# Mutating a nanobody against a myxobacterial CarD family regulator

The nanobody covered a largely helical surface of a CarD family transcriptional regulator from a Myxococcales bacterium, where aromatic and aliphatic side chains lay among charged ones. All structures were models, and binding effects were predicted from their interfaces rather than measured.

Target: MAVYPVQGVTEILGIETIEIAGMSSRFYVLRRLDSDDTIRVPVSNVERVGLRRLVTDEEIAEVMDVLTADKIAIEEPNWNRRYRRYVEKIQSGSLADVSQVLRDLHLTRSDKQLSYGERRVYEMAMELLVQEVSVAQSKTADEVRDSVEQILG

Starting nanobody: QVQLVETGGGLVQTGGSLRLSCKASGRTSFLIGMGWFRQAPGKERDFVAKIEFFIDDTTYADSVKGRFTISRDNASNMVYLLMNNLKPEDTAVYYCAAQYLLYYTANGGVIFAYWGQGTQVTVSS

Numbering ran sequentially along each chain, without an antibody scheme. Each mutant was made from and compared with the reference, the best design so far.

## 1. I55L

I55L, in CDR2, reduced predicted binding. Ile55 had packed against the target's Trp79, Asn80 and Tyr83, but leucine missed Trp79. The binder also lost contacts with Met124 and its Asp57 salt bridge to Arg84, despite gains elsewhere. Isoleucine's branching probably fitted this patch better, and it was retained.

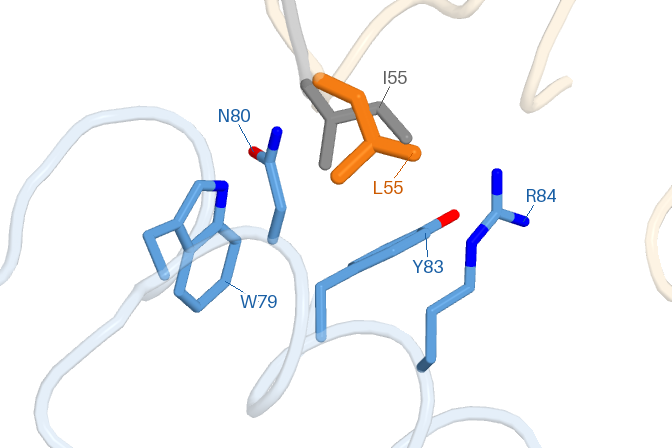
I55L near Trp79, Asn80 and Tyr83, with the old side chain gray (overlaid on the new pose), the new one orange and target residues blue. Dashes in these pictures mark polar contacts in a single prediction; the description keeps to bonds found in a majority of the models.

## 2. L102I, G109Y, V110S

The CDR3 mutations L102I, G109Y and V110S left predicted binding essentially unchanged and were not kept. Ile102 preserved leucine's packing on the target's Val6 and Leu128 and added Gln7, while positions 109 and 110 remained peripheral. The binder's Glu52 lost its salt bridge to Arg84 without evident net cost.

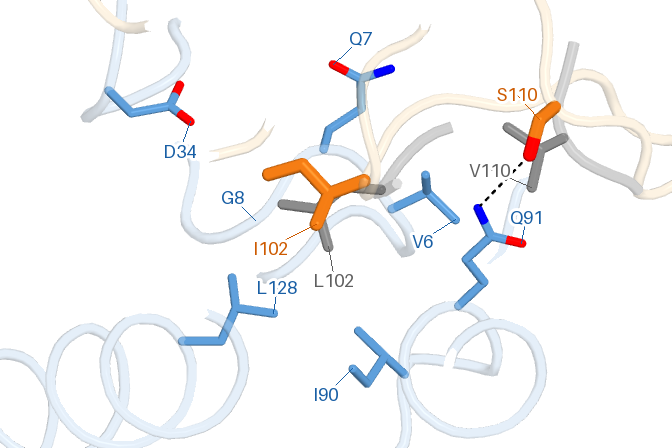
L102I and V110S with target residues including Val6, Gln7, Gln91 and Leu128.

## 3. S29I, L101I

With S29I in CDR1 and L101I in CDR3, predicted binding improved, giving a new reference. Ser29 had hydrogen-bonded to the target's Glu127 and, through the backbone, Arg120. Isoleucine instead packed against Glu123 and Glu127, plausibly covering their nonpolar stems, and the binder's Arg27 gained a salt bridge to Glu127. Ile101 kept leucine's packing on Val87, Ile90 and Met124 and its backbone hydrogen bond to Gln91. Neither mutation was tested alone.

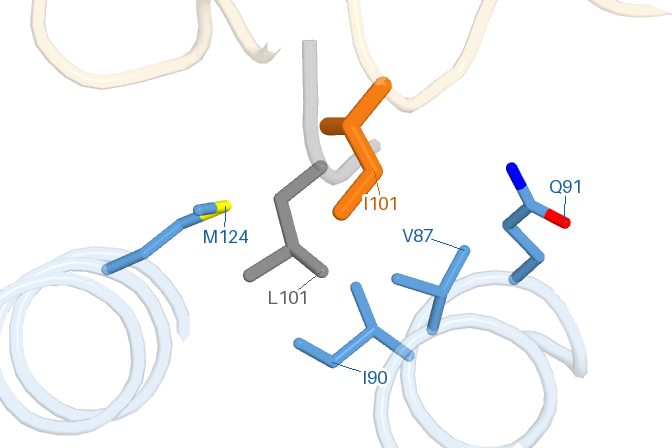
L101I among the target's Val87, Ile90, Gln91 and Met124.

## 4. I29L

I29L, in CDR1, was predicted to be tolerated, with no clear gain. Leucine kept the packing on the target's Glu123 and Glu127, reached Met124 and restored the backbone hydrogen bond to Arg120. Either aliphatic shape apparently suited this site, and Ile29 stayed.

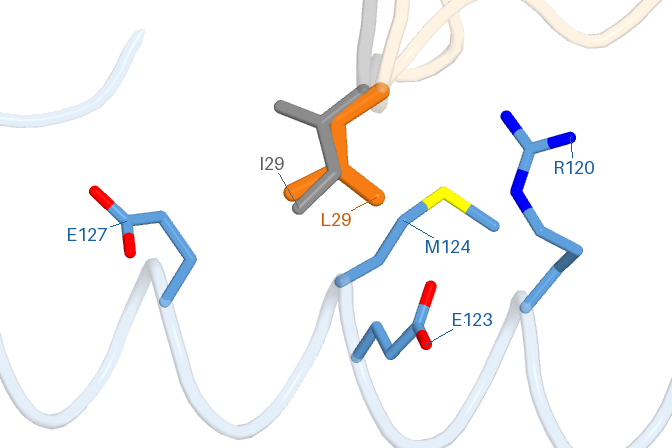
I29L beside the target's Arg120, Glu123, Met124 and Glu127.

## 5. F30S, Y103H, I111T

Combining F30S in CDR1 with Y103H and I111T in CDR3 was predicted to weaken binding, and the mutant was discarded. Phe30 had lain against the target's Met124, Glu127 and Leu128, whereas the small, polar serine only grazed this patch. That loss probably outweighed new packing, including His103 on Val6. Position 111 made no stable contact in either form.

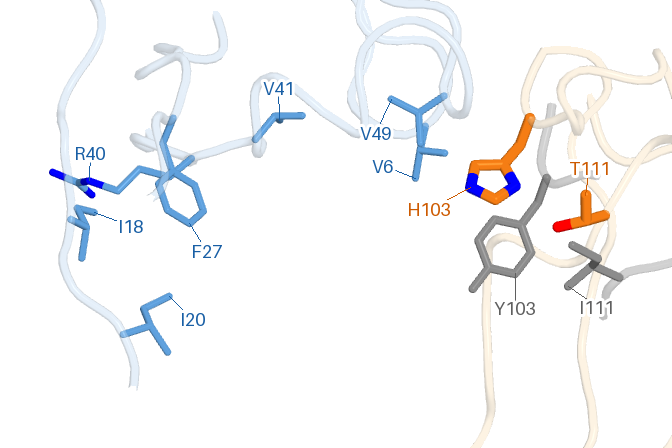
Y103H and I111T with target residues including Val6, Val41 and Val49.

## 6. F30V, I55W, D56T

The mutant carrying F30V in CDR1 and I55W and D56T in CDR2 underperformed severely in silico and was dropped. It could not be placed reliably on the target, so its contacts were unknown. Valine may have covered too little of Met124 and Leu128, or tryptophan may have crowded Trp79 and Tyr83. Asp56 had only brushed the target's Asn80.

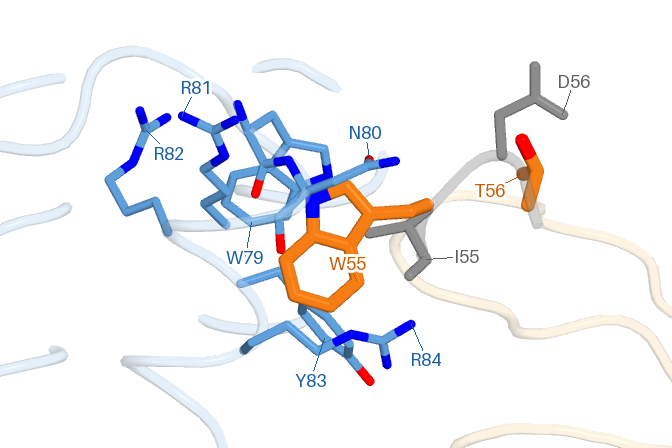
I55W and D56T, overlaid on the reference pose, near the target's Trp79, Asn80, Tyr83 and Arg84.

## 7. D57W, L102V, T105M

Predicted binding was reduced by D57W in CDR2 together with L102V and T105M in CDR3, so the reference stood. Uncharged tryptophan could not replace Asp57's salt bridge to the target's Arg84, and the shorter Val102 scarcely reached Val6 and Gln7, where leucine had packed. Either loss could have contributed. Position 105 remained without a stable contact.

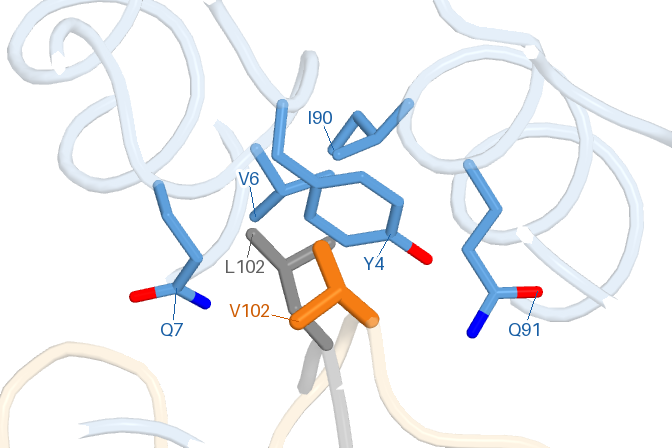
L102V near the target's Val6, Gln7 and Gln91.

## 8. F53L, Y104K, F112Y

The mutant with F53L in CDR2 and Y104K and F112Y in CDR3 outperformed the reference in silico and replaced it. Lys104 still packed on the target's Gln91 but lacked tyrosine's hydrogen bonds to Asn45 and the Gln91 backbone. Leu53 lost a marginal contact with Tyr116, and position 112 stayed unengaged. These contacts did not explain the gain. However, the pose shifted and the binder's Arg72 no longer lay close to the target's Arg120, possibly relieving repulsion between positive charges.

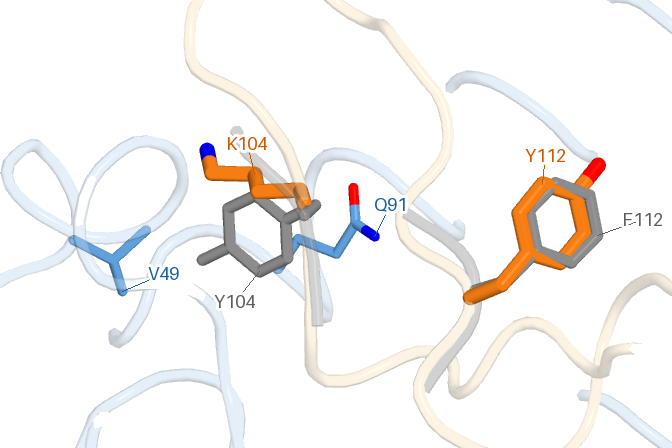
Y104K and F112Y with the target's Val49 and Gln91, the old binder overlaid on the new pose.

## 9. D56F, I101T

D56F in CDR2, paired with I101T in CDR3, was predicted to be highly damaging, and neither was kept. Position 56 still only skimmed the target's Asn80. Thr101 retained the Met124 contact and the backbone bond to Gln91, and reached Val6, but lost Val87 and Ile90. A smaller, polar side chain probably filled this hydrophobic site poorly.

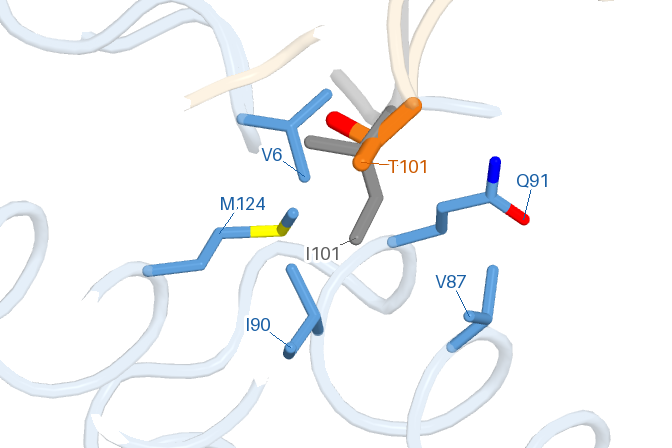
I101T among the target's Val6, Val87, Ile90, Gln91 and Met124.

## 10. E52W, Y100D

E52W in CDR2 and Y100D in CDR3 together made little difference to predicted binding, and the reference was retained. Glu52 had made only glancing contact with the target's Tyr83 and Arg84, whereas tryptophan packed on Tyr83. Position 100 had no stable contact before or after. The added aromatic packing thus came with no net benefit.

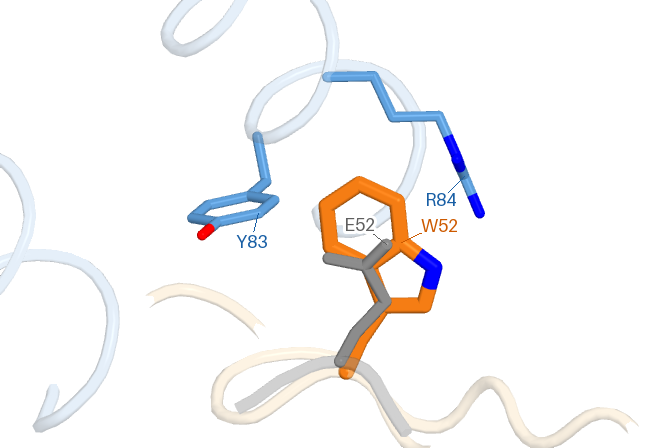
E52W beside the target's Tyr83 and Arg84.

## 11. L102R

L102R, in CDR3, was predicted to weaken binding and was rejected. Arginine kept leucine's contact with the target's Val6 but lost Gln7, and the pose shifted, with the binder's Tyr100 now touching Val6. A long, charged side chain with no salt-bridge partner probably suited this nonpolar spot poorly.

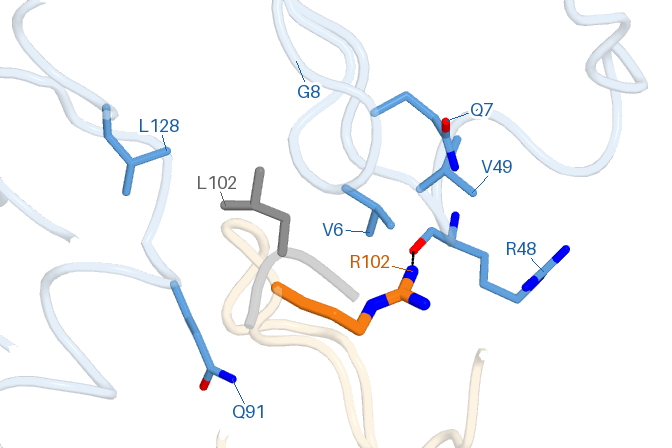
L102R with target residues including Val6, Gln7, Arg48 and Leu128.

## 12. F54D, Y100D, L102P

F54D in CDR2, with Y100D and L102P in CDR3, sharply reduced predicted binding, leaving the reference in place. Phe54 had nestled among the target's Tyr83, Tyr116, Arg120 and Met124. Aspartate gained a salt bridge to Arg120 and a hydrogen bond to Tyr83 but lost Tyr116 and Met124. Pro102 traded packing on Val6 and Gln7 for a backbone bond to Gln91, while Asp100 hydrogen-bonded to Gln7. The shifted pose also separated the binder's Ile101 from Met124. New polar contacts apparently could not offset the lost packing.

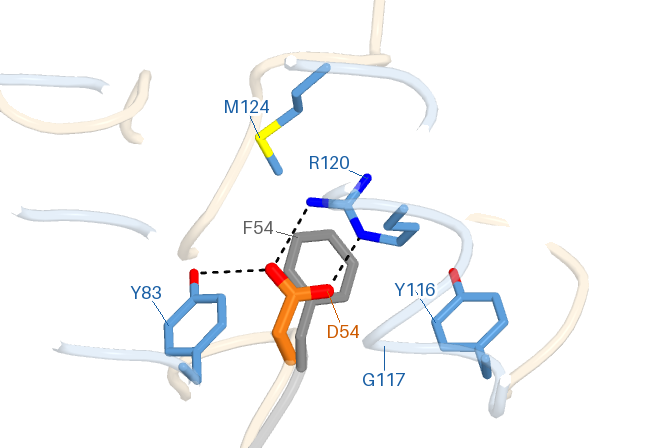
F54D among the target's Tyr83, Tyr116, Arg120 and Met124.

## 13. F30Q, T105N

F30Q in CDR1 and T105N in CDR3 were jointly predicted to weaken binding greatly and were not retained. Gln30 hydrogen-bonded to the target's Glu127 but gave up phenylalanine's packing, including on Met124 and Leu128, and the binder's Ile29 also lost Glu127. Position 105 remained marginal. As with serine and valine, removal of the ring was a likely cause.

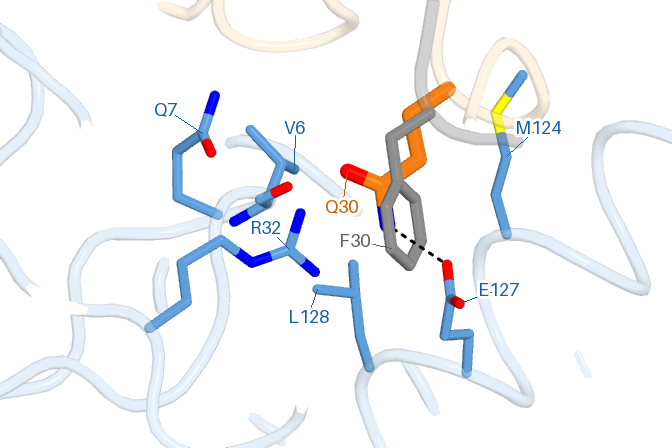
F30Q near the target's Met124, Glu127 and Leu128.

## 14. Y100D

On its own, Y100D in CDR3 was predicted to be advantageous, and the mutant became the reference. Neither residue contacted the target stably, so direct contacts offered no explanation. The pose shifted, perhaps reflecting a change in loop shape. In hindsight, E52W may have masked this benefit in mutant 10.

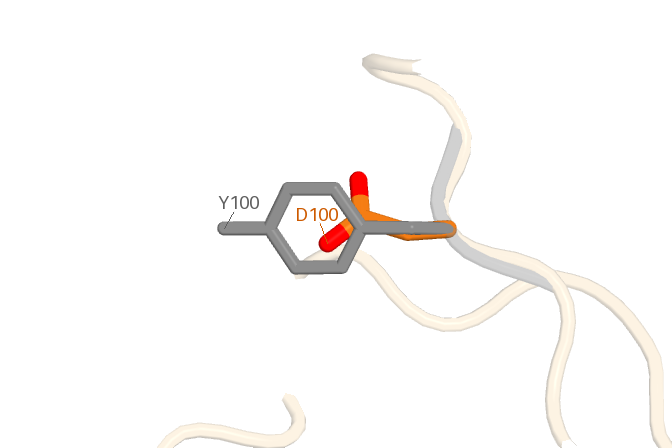
Y100D, with the old binder overlaid on the new pose and no target residue close enough to draw.

## 15. F54Q, I111S, Y112P

F54Q in CDR2, with I111S and Y112P in CDR3, underperformed in silico and was set aside. Gln54 kept the backbone bond to the target's Trp79 and hydrogen-bonded to Tyr83 but, like aspartate, lost Tyr116 and Met124. This again suggested a preference for the nonpolar ring. Positions 111 and 112 stayed unengaged, although their mutations could have contributed to a shift in pose.

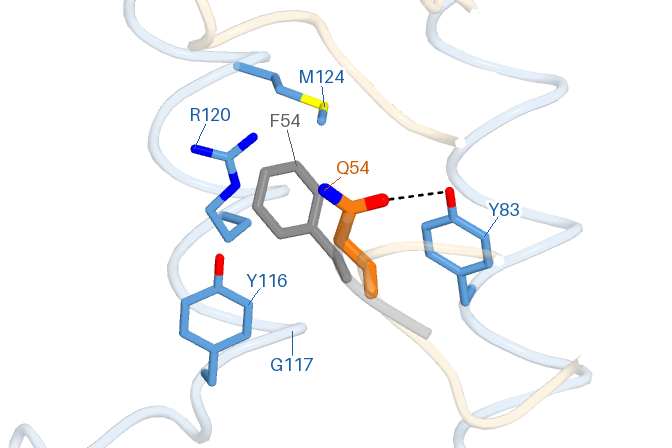
F54Q among the target's Tyr83, Tyr116, Gly117, Arg120 and Met124.

## Final design and target preferences

Mutant 14 was the best design, carrying S29I, F53L, Y100D, L101I, Y104K and F112Y. Its interface was modelled with confidence, and its predicted binding was greatly improved over the start.

Final nanobody: QVQLVETGGGLVQTGGSLRLSCKASGRTIFLIGMGWFRQAPGKERDFVAKIELFIDDTTYADSVKGRFTISRDNASNMVYLLMNNLKPEDTAVYYCAAQDILYKTANGGVIYAYWGQGTQVTVSS

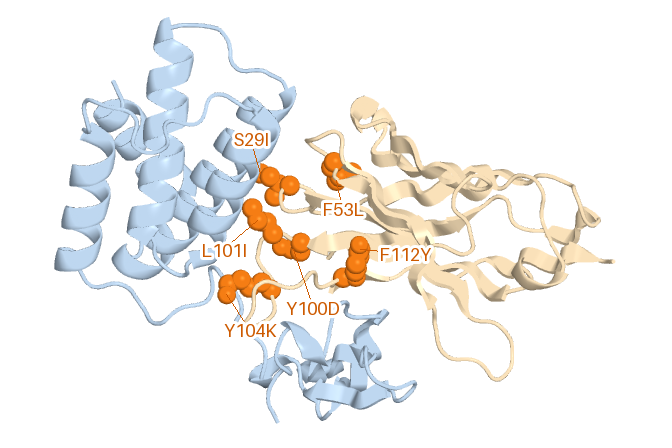
The final complex, with the target pale blue, the binder pale orange and side chains differing from the start as orange spheres.

The predictions favored a nonpolar core around the target's Met124, with the binder's Phe30 also covering Leu128, Phe54 lying against Tyr83 and Tyr116, and isoleucine or leucine at 101 meeting Val87 and Ile90. They supported Ile55 against Trp79 and isoleucine or leucine at binder positions 29 and 102. Salt bridges from the binder's Arg27 to Glu127 and Asp57 to Arg84 flanked this core, and Asp100 was preferred to tyrosine without stably touching the target.

Mutants with smaller or polar residues at 30, 54 or 101 consistently underperformed in silico, even when they gained hydrogen bonds, although all carried other mutations too. Single mutations argued directly against leucine at 55 and arginine at 102.